The target is a YtkA-like protein from Bacillaceae.

Target sequence: MFTVKIHEEGAGDLEAETFDVRYQANVVFKEKTLAYSNQTGRYEISLKEDSGEEILVTKVGLGW

Starting minibinder sequence: SLSGLSSGERRRIIRNRLRHALRYLRQQLREAQRDLEEHLRDVRRRAREAGGGSEEIQERAEEKIRQFRAIHRRHVRIHESHIQAVLRALQ

Predicted complex (target, then binder):
Amino acid sequence: MFTVKIHEEGAGDLEAETFDVRYQANVVFKEKTLAYSNQTGRYEISLKEDSGEEILVTKVGLGW
Amino acid sequence: SLSGLSSGERRRIIRNRLRHALRYLRQQLREAQRDLEEHLRDVRRRAREAGGGSEEIQERAEEKIRQFRAIHRRHVRIHESHIQAVLRALQ
Repeated sequence: MFTVKIHEEGAGDLEAETFDVRYQANVVFKEKTLAYSNQTGRYEISLKEDSGEEILVTKVGLGW
Repeated sequence: SLSGLSSGERRRIIRNRLRHALRYLRQQLREAQRDLEEHLRDVRRRAREAGGGSEEIQERAEEKIRQFRAIHRRHVRIHESHIQAVLRALQ
């Protein structure tokens, strides 16, 4: 299982969605990156596997 | 910072930023296509390694391919929506 999570610094976790298909999780990660890039906060978007491995992480948003 | 600029200078800067955003979005679509193709090759490779003559293995592979293509089509529509918004702003 693969989890895409959006965390806003200072506010906490905004979204988390879990997928059994890695390809879908990768696509959703990219879509969330785009969606939050023009938002005013400081967001960290992560893709993690159930093993605990953090596969992808990015920081986006205008607040950075 | 756009403060302190004339409205003509501000418009030029905004339009240049929109042109860069357009190029980036189009590049992201090209990368998404390549990423899909890589994942499809991997699905086909794994099916061959699992004994590609089996009807059950082929059916599972074809279902994954259909699933990945559906995911990709939705992803493309999202990027195309953003591209159209940028093009509209450049008019």

All structures and binding outcomes here come from computed models of the complex, not from measurements.

## Round 1: Position 82

What does p.His82Gly do in the binder's second helix?

It scores far below the starting design, which remains the template for further replacements. His82 rests against target Leu34, whereas the variant cannot be placed reliably. Glycine removes the side chain and tends to loosen helices, and either effect could matter.

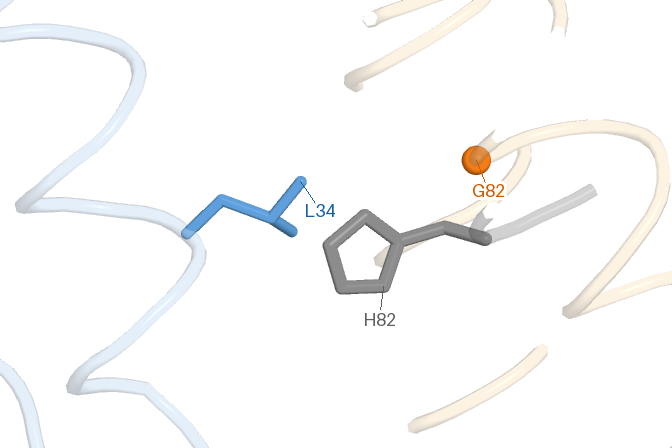
Replacement p.His82Gly beside target Leu34, with the old side chain in gray, the new residue in orange and the target in blue. In every panel, a dashed line is a polar contact in that particular model; the text counts only contacts that most of the models share.

## Round 2: Positions 35 and 68

How do p.Asp35Glu and p.Phe68Trp fare together?

The calculation strongly disfavors them. In the template, first-helix Asp35 forms a salt bridge with target Lys30, and second-helix Phe68 meets target Val21 and Tyr23. Both replacements keep the chemistry but add size. With no dependable model of the complex, neither can be singled out.

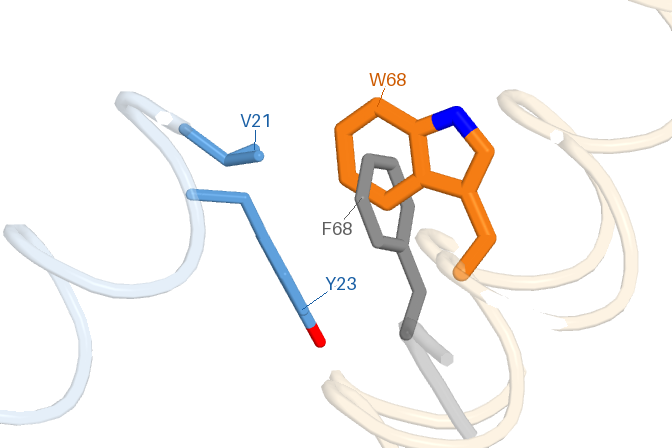
Replacement p.Phe68Trp with target Val21 and Tyr23.

## Round 3: Positions 68 and 71

What follows from p.Phe68His with p.Ile71Leu?

The pair is expected to reduce affinity sharply. Binder Ile71 lies against target Tyr23, Gln24 and Val27, one turn from binder Phe68. Added polarity at 68 or altered branching at 71 might upset this patch, but the variant's placement is uncertain.

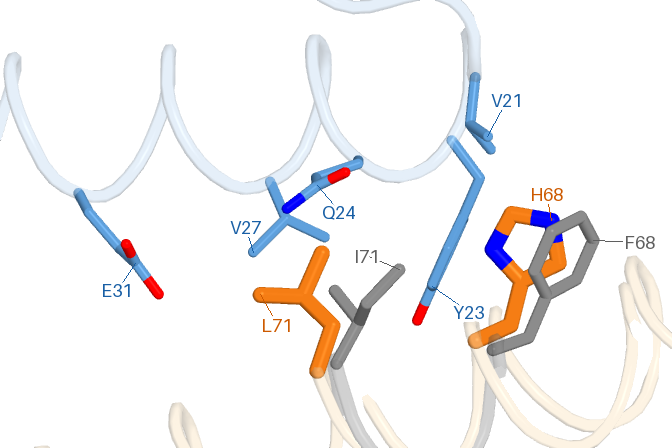
Replacements p.Ile71Leu and p.Phe68His laid onto the template's pose, with target Val21, Tyr23, Gln24, Val27 and Glu31.

## Round 4: Positions 75 and 78

How does the template respond to p.His75Tyr and p.Ile78Tyr?

This variant scores far below it. Both original second-helix residues touch target Glu31, and His75 also hydrogen-bonds to it and contacts target Val27. Two tyrosines may be too bulky here, though no trustworthy arrangement emerges to confirm that.

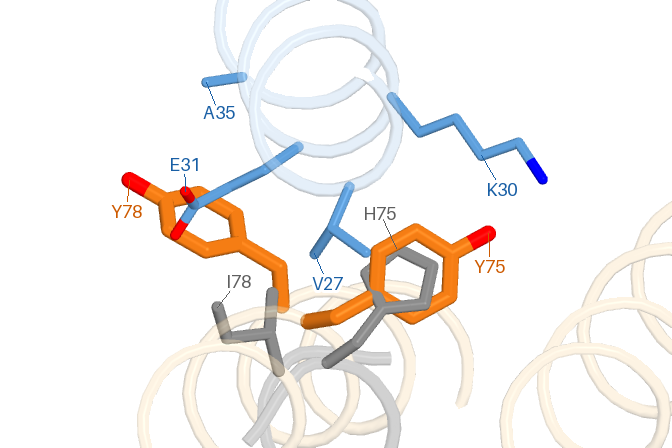
Replacements p.His75Tyr and p.Ile78Tyr with target Val27, Lys30, Glu31 and Ala35.

## Round 5: Positions 71 and 74

What is the effect of p.Ile71Val plus p.Arg74Leu?

A large loss of affinity is predicted, and the binding geometry is unresolved. Valine shortens a side chain facing target Tyr23, Gln24 and Val27, while leucine cannot form Arg74's salt bridge to target Glu31. This round cannot separate the two effects.

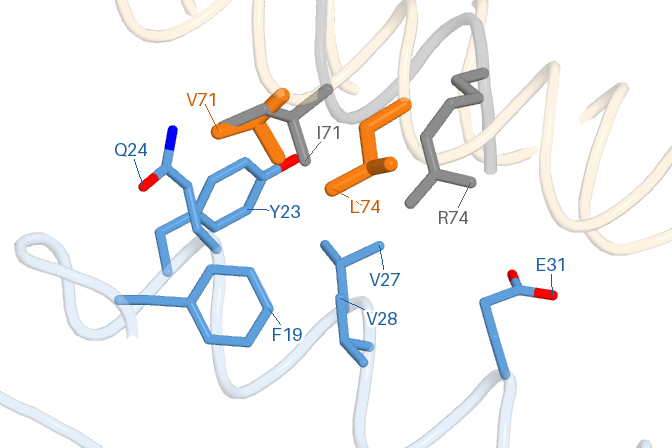
Replacements p.Ile71Val and p.Arg74Leu with target Phe19, Tyr23, Gln24, Val27, Val28 and Glu31.

## Round 6: Positions 68 and 79

Where does p.Phe68Val with p.His79Asp rank?

It scores far below the template, without a convincing docked structure. Valine offers target Val21 and Tyr23 less surface, and aspartate puts a charge where His79 meets target Leu34. Charge beside a leucine is plausibly costly, but it is not tested alone.

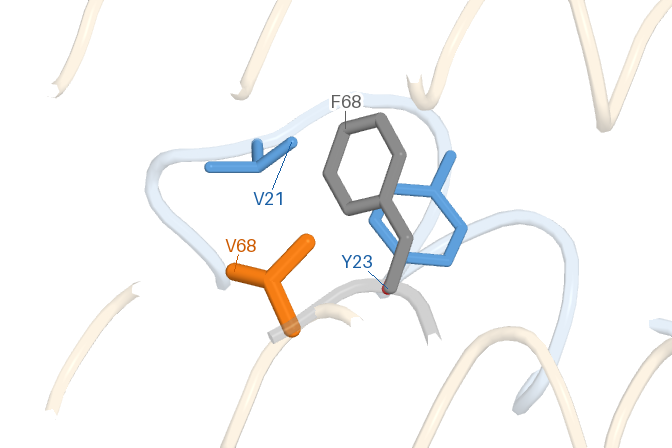
Replacement p.Phe68Val with target Val21 and Tyr23.

## Round 7: Positions 72 and 78

What happens with p.His72Arg and p.Ile78Gln?

They are heavily disfavored by the calculation. Binder His72 only grazes target Tyr23, while Ile78 leans on target Glu31. Either a long, charged arginine or the loss of nonpolar packing could be responsible, as the new contacts cannot be assigned.

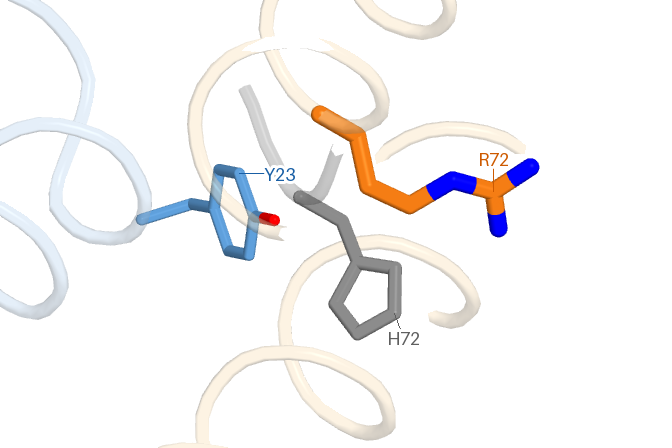
Replacement p.His72Arg with target Tyr23.

## Round 8: Position 79

How does p.His79Met compare with the template?

It scores above it and becomes the new template. Histidine and methionine both contact target Leu34, so the partner is unchanged. A flexible, nonpolar side chain probably suits that leucine better than a polar ring does.

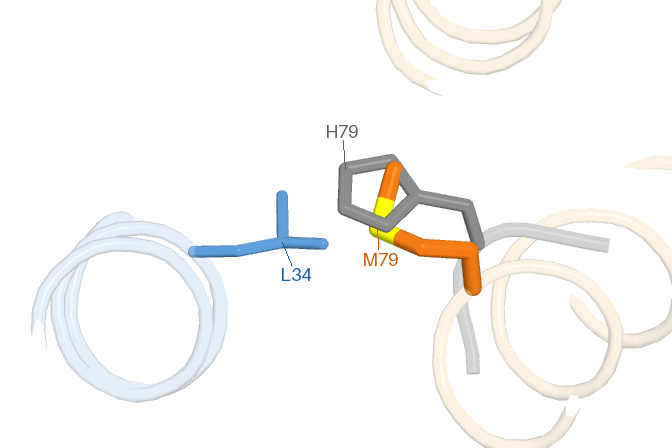
Replacement p.His79Met with target Leu34.

## Round 9: Positions 68 and 78

What comes of p.Phe68Ala together with p.Ile78Ser?

Predicted affinity falls steeply, and the pair is set aside. Ala68 still reaches target Tyr23, but Ser78 keeps little of isoleucine's contact with target Glu31. That hints at position 78, although both side chains shrink at once.

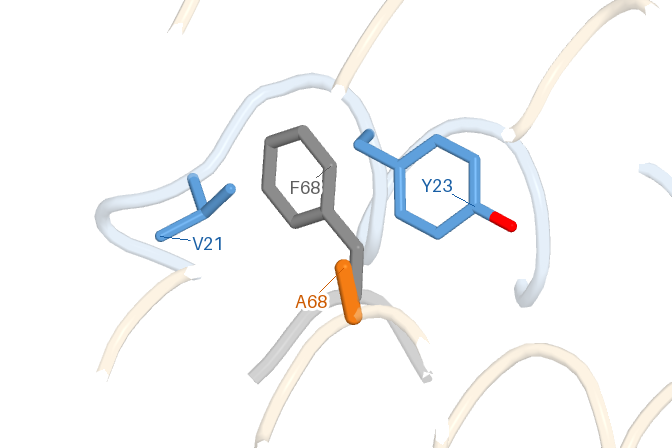
Replacement p.Phe68Ala with target Val21 and Tyr23.

## Round 10: Positions 68 and 79

And if p.Phe68Ala comes with p.Met79Ile?

The calculation favors this pair, and both enter the template. Ala68 retains the contact with target Tyr23, while Ile79 only brushes target Leu34, making less contact than methionine. Elsewhere, the binder's own Glu31, in its first helix, gains a salt bridge to target Lys30.

A small shift in seating might explain the gain, but neither replacement can claim it alone. Since Ala68 is tolerated here, Ser78 looks the likelier problem in round 9.

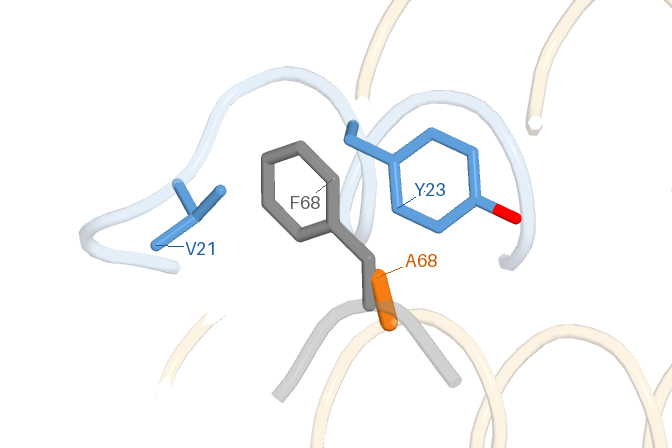
Replacement p.Phe68Ala near target Val21 and Tyr23.

## Round 11: Position 75

What does p.His75Ala change?

It is expected to reduce affinity, so His75 stays. Alanine loses the hydrogen bond to target Glu31 and hardly reaches that residue or target Val27. Binder Ile71 trades target Tyr23 for Val28, and binder Glu31 loses its bridge to target Lys30. Binder Arg74 gains a bridge to target Glu17 and packing against target Glu31, apparently too little to make up for histidine's fit.

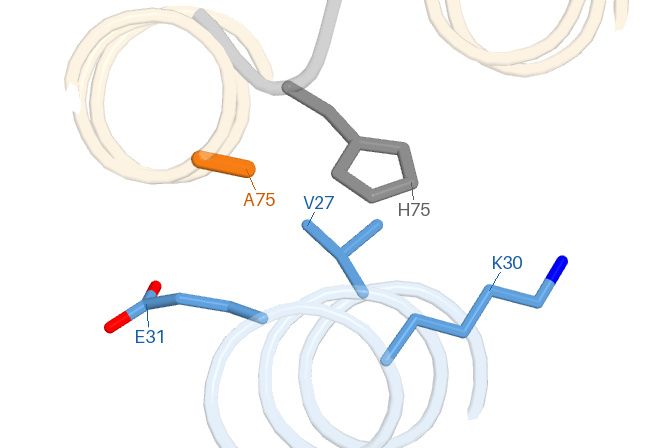
Replacement p.His75Ala with target Val27, Lys30 and Glu31.

## Round 12: Position 74

How does the charge reversal p.Arg74Asp fare?

It scores about level with the template, which keeps Arg74. The salt bridge to target Glu31 disappears, and aspartate finds no lasting partner. The bridge therefore seems to contribute little, as is common for ion pairs exposed to water.

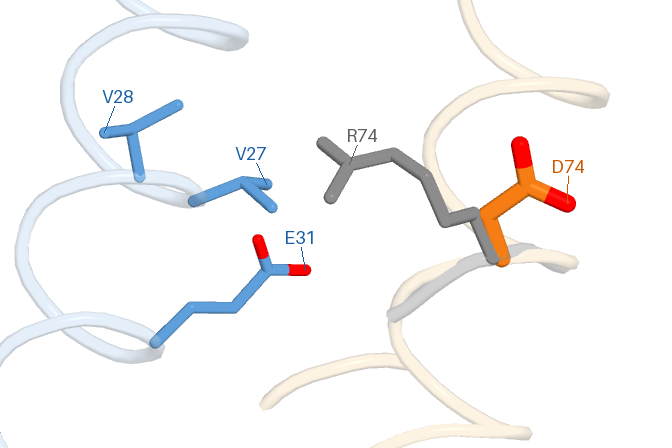
Replacement p.Arg74Asp with target Val27, Val28 and Glu31.

## Round 13: Position 71

What is predicted for p.Ile71Gln?

It is disfavored by the calculation and is not kept. Glutamine still contacts target Gln24 and Val27 and hydrogen-bonds to the Gln24 backbone, but loses target Tyr23. Binder Asp35 gains a hydrogen bond to target Asn26, and binder His75 now touches target Lys30. However, His75 gives up its hydrogen bond to target Glu31, and binder Leu25 leaves target Leu34. The new contacts seemingly do not repay these losses.

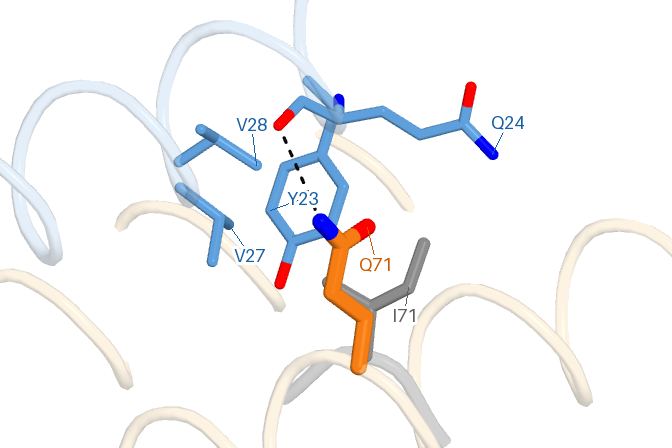
Replacement p.Ile71Gln with target Tyr23, Gln24, Val27 and Val28.

## Round 14: Position 35

How does p.Asp35Glu do on its own?

It scores below the template, so Asp35 remains. Either acid pairs with target Lys30, but with glutamate, binder His75 loses its hydrogen bond to target Glu31. The extra methylene may nudge the helices out of alignment.

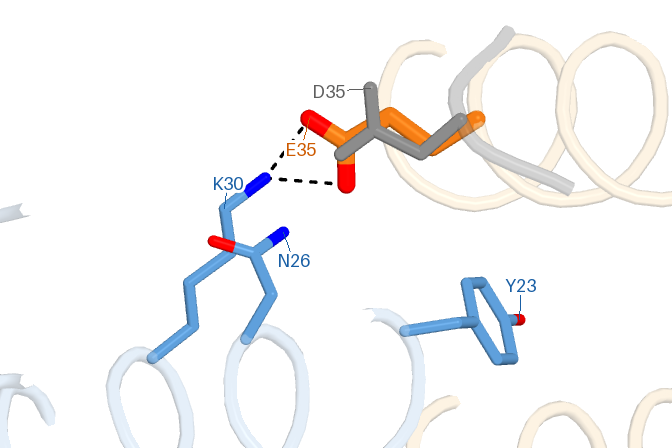
Replacement p.Asp35Glu with target Tyr23, Asn26 and Lys30.

## Round 15: Positions 64 and 82

What results from p.Lys64Ala with p.His82Tyr?

Together they are expected to enhance affinity, and both join the template. Neither lysine nor alanine at second-helix position 64 holds a steady target contact. Tyr82, like histidine, lies against target Leu34. Its larger ring may cover that leucine better, or alanine may steady the helix, but the contributions are not separated.

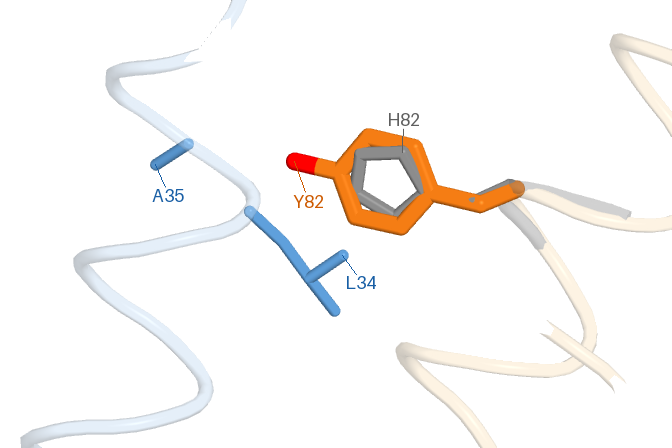
Replacement p.His82Tyr with target Leu34 and Ala35.

## Round 16: Position 71

Where does p.Ile71Trp stand?

Predicted affinity is essentially unchanged, and Ile71 is retained. Tryptophan keeps target Gln24 and Val27, adds Phe19 and Val28, and loses Tyr23. Binder Asp35 also gains a hydrogen bond to target Asn26. There appears to be room for a large nonpolar group, with gains and losses roughly cancelling.

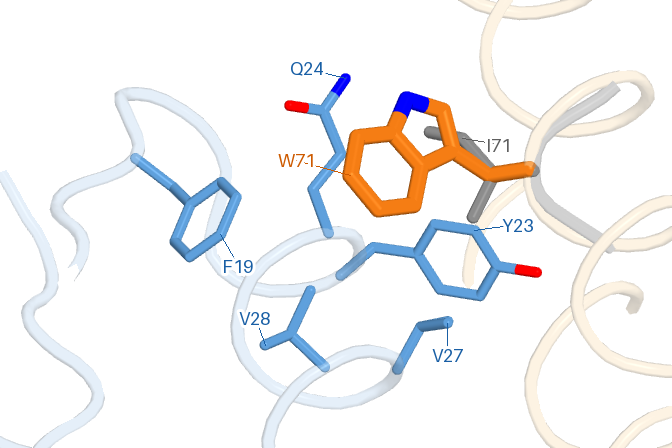
Replacement p.Ile71Trp with target Phe19, Tyr23, Gln24, Val27 and Val28.

## Round 17: Positions 74 and 82

What do p.Arg74Phe and p.Tyr82Leu do together?

The calculation strongly disfavors them, leaving the template unchanged. Phe74 swaps the salt bridge with target Glu31 for a glancing contact, while Leu82 still meets target Leu34. The contacts do not explain so large a drop. Round 12 suggests the bridge is dispensable, which points toward the lost ring at 82, though phenylalanine at 74 could carry its own cost.

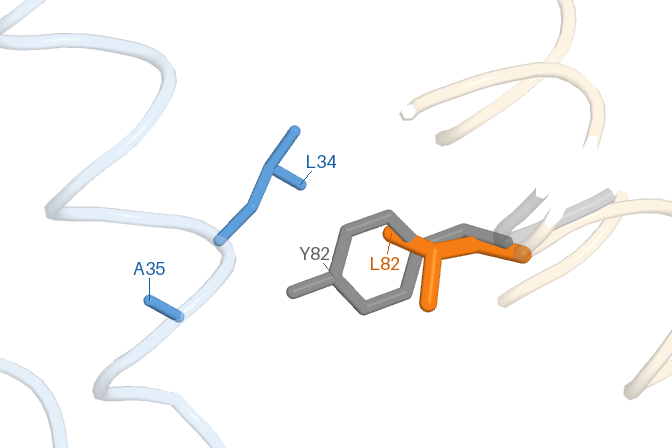
Replacement p.Tyr82Leu with target Leu34 and Ala35.

## What the predictions favor

The best design overall is the template from round 15. It carries p.Lys64Ala, p.Phe68Ala, p.His79Ile and p.His82Tyr, scores far above the start and has a confidently modelled interface.

Final sequence: SLSGLSSGERRRIIRNRLRHALRYLRQQLREAQRDLEEHLRDVRRRAREAGGGSEEIQERAEEAIRQARAIHRRHVRIIESYIQAVLRALQ

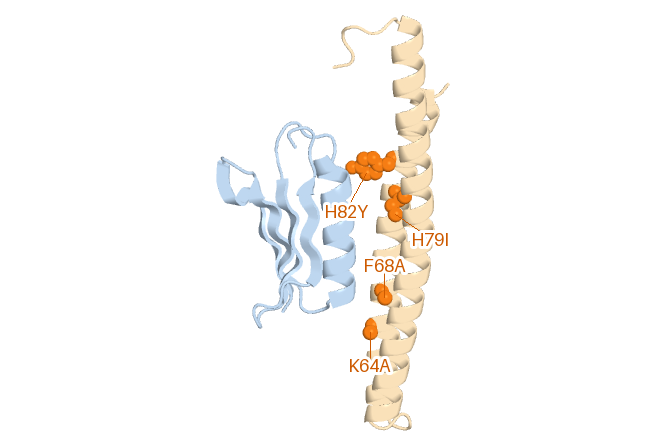
The whole final complex, with the target in pale blue, the binder in pale orange and side chains that differ from the start as orange spheres.

The predictions favor a binder whose second helix covers the target's helical surface from Tyr23 to Leu34. Binder position 71 does best with a nonpolar side chain, isoleucine or tryptophan, against target Gln24 and Val27. His75 supplies packing and a hydrogen bond at target Glu31, with Ile78 alongside. Near target Leu34, the favored designs have a nonpolar residue at 79 and an aromatic ring at 82. From the first helix, binder Glu31 and Asp35 pair with target Lys30, and His39 contacts target Tyr23. Position 68 can be as small as alanine, at least alongside Ile79, and the salt bridge from Arg74 appears optional.

The single replacements to avoid, on these predictions, are glycine at 82, alanine at 75, glutamine at 71 and glutamate at 35. Polar or bulky residues at 78, aspartate at 79 and leucine at 82 are also suspect, though each is disfavored only as part of a pair.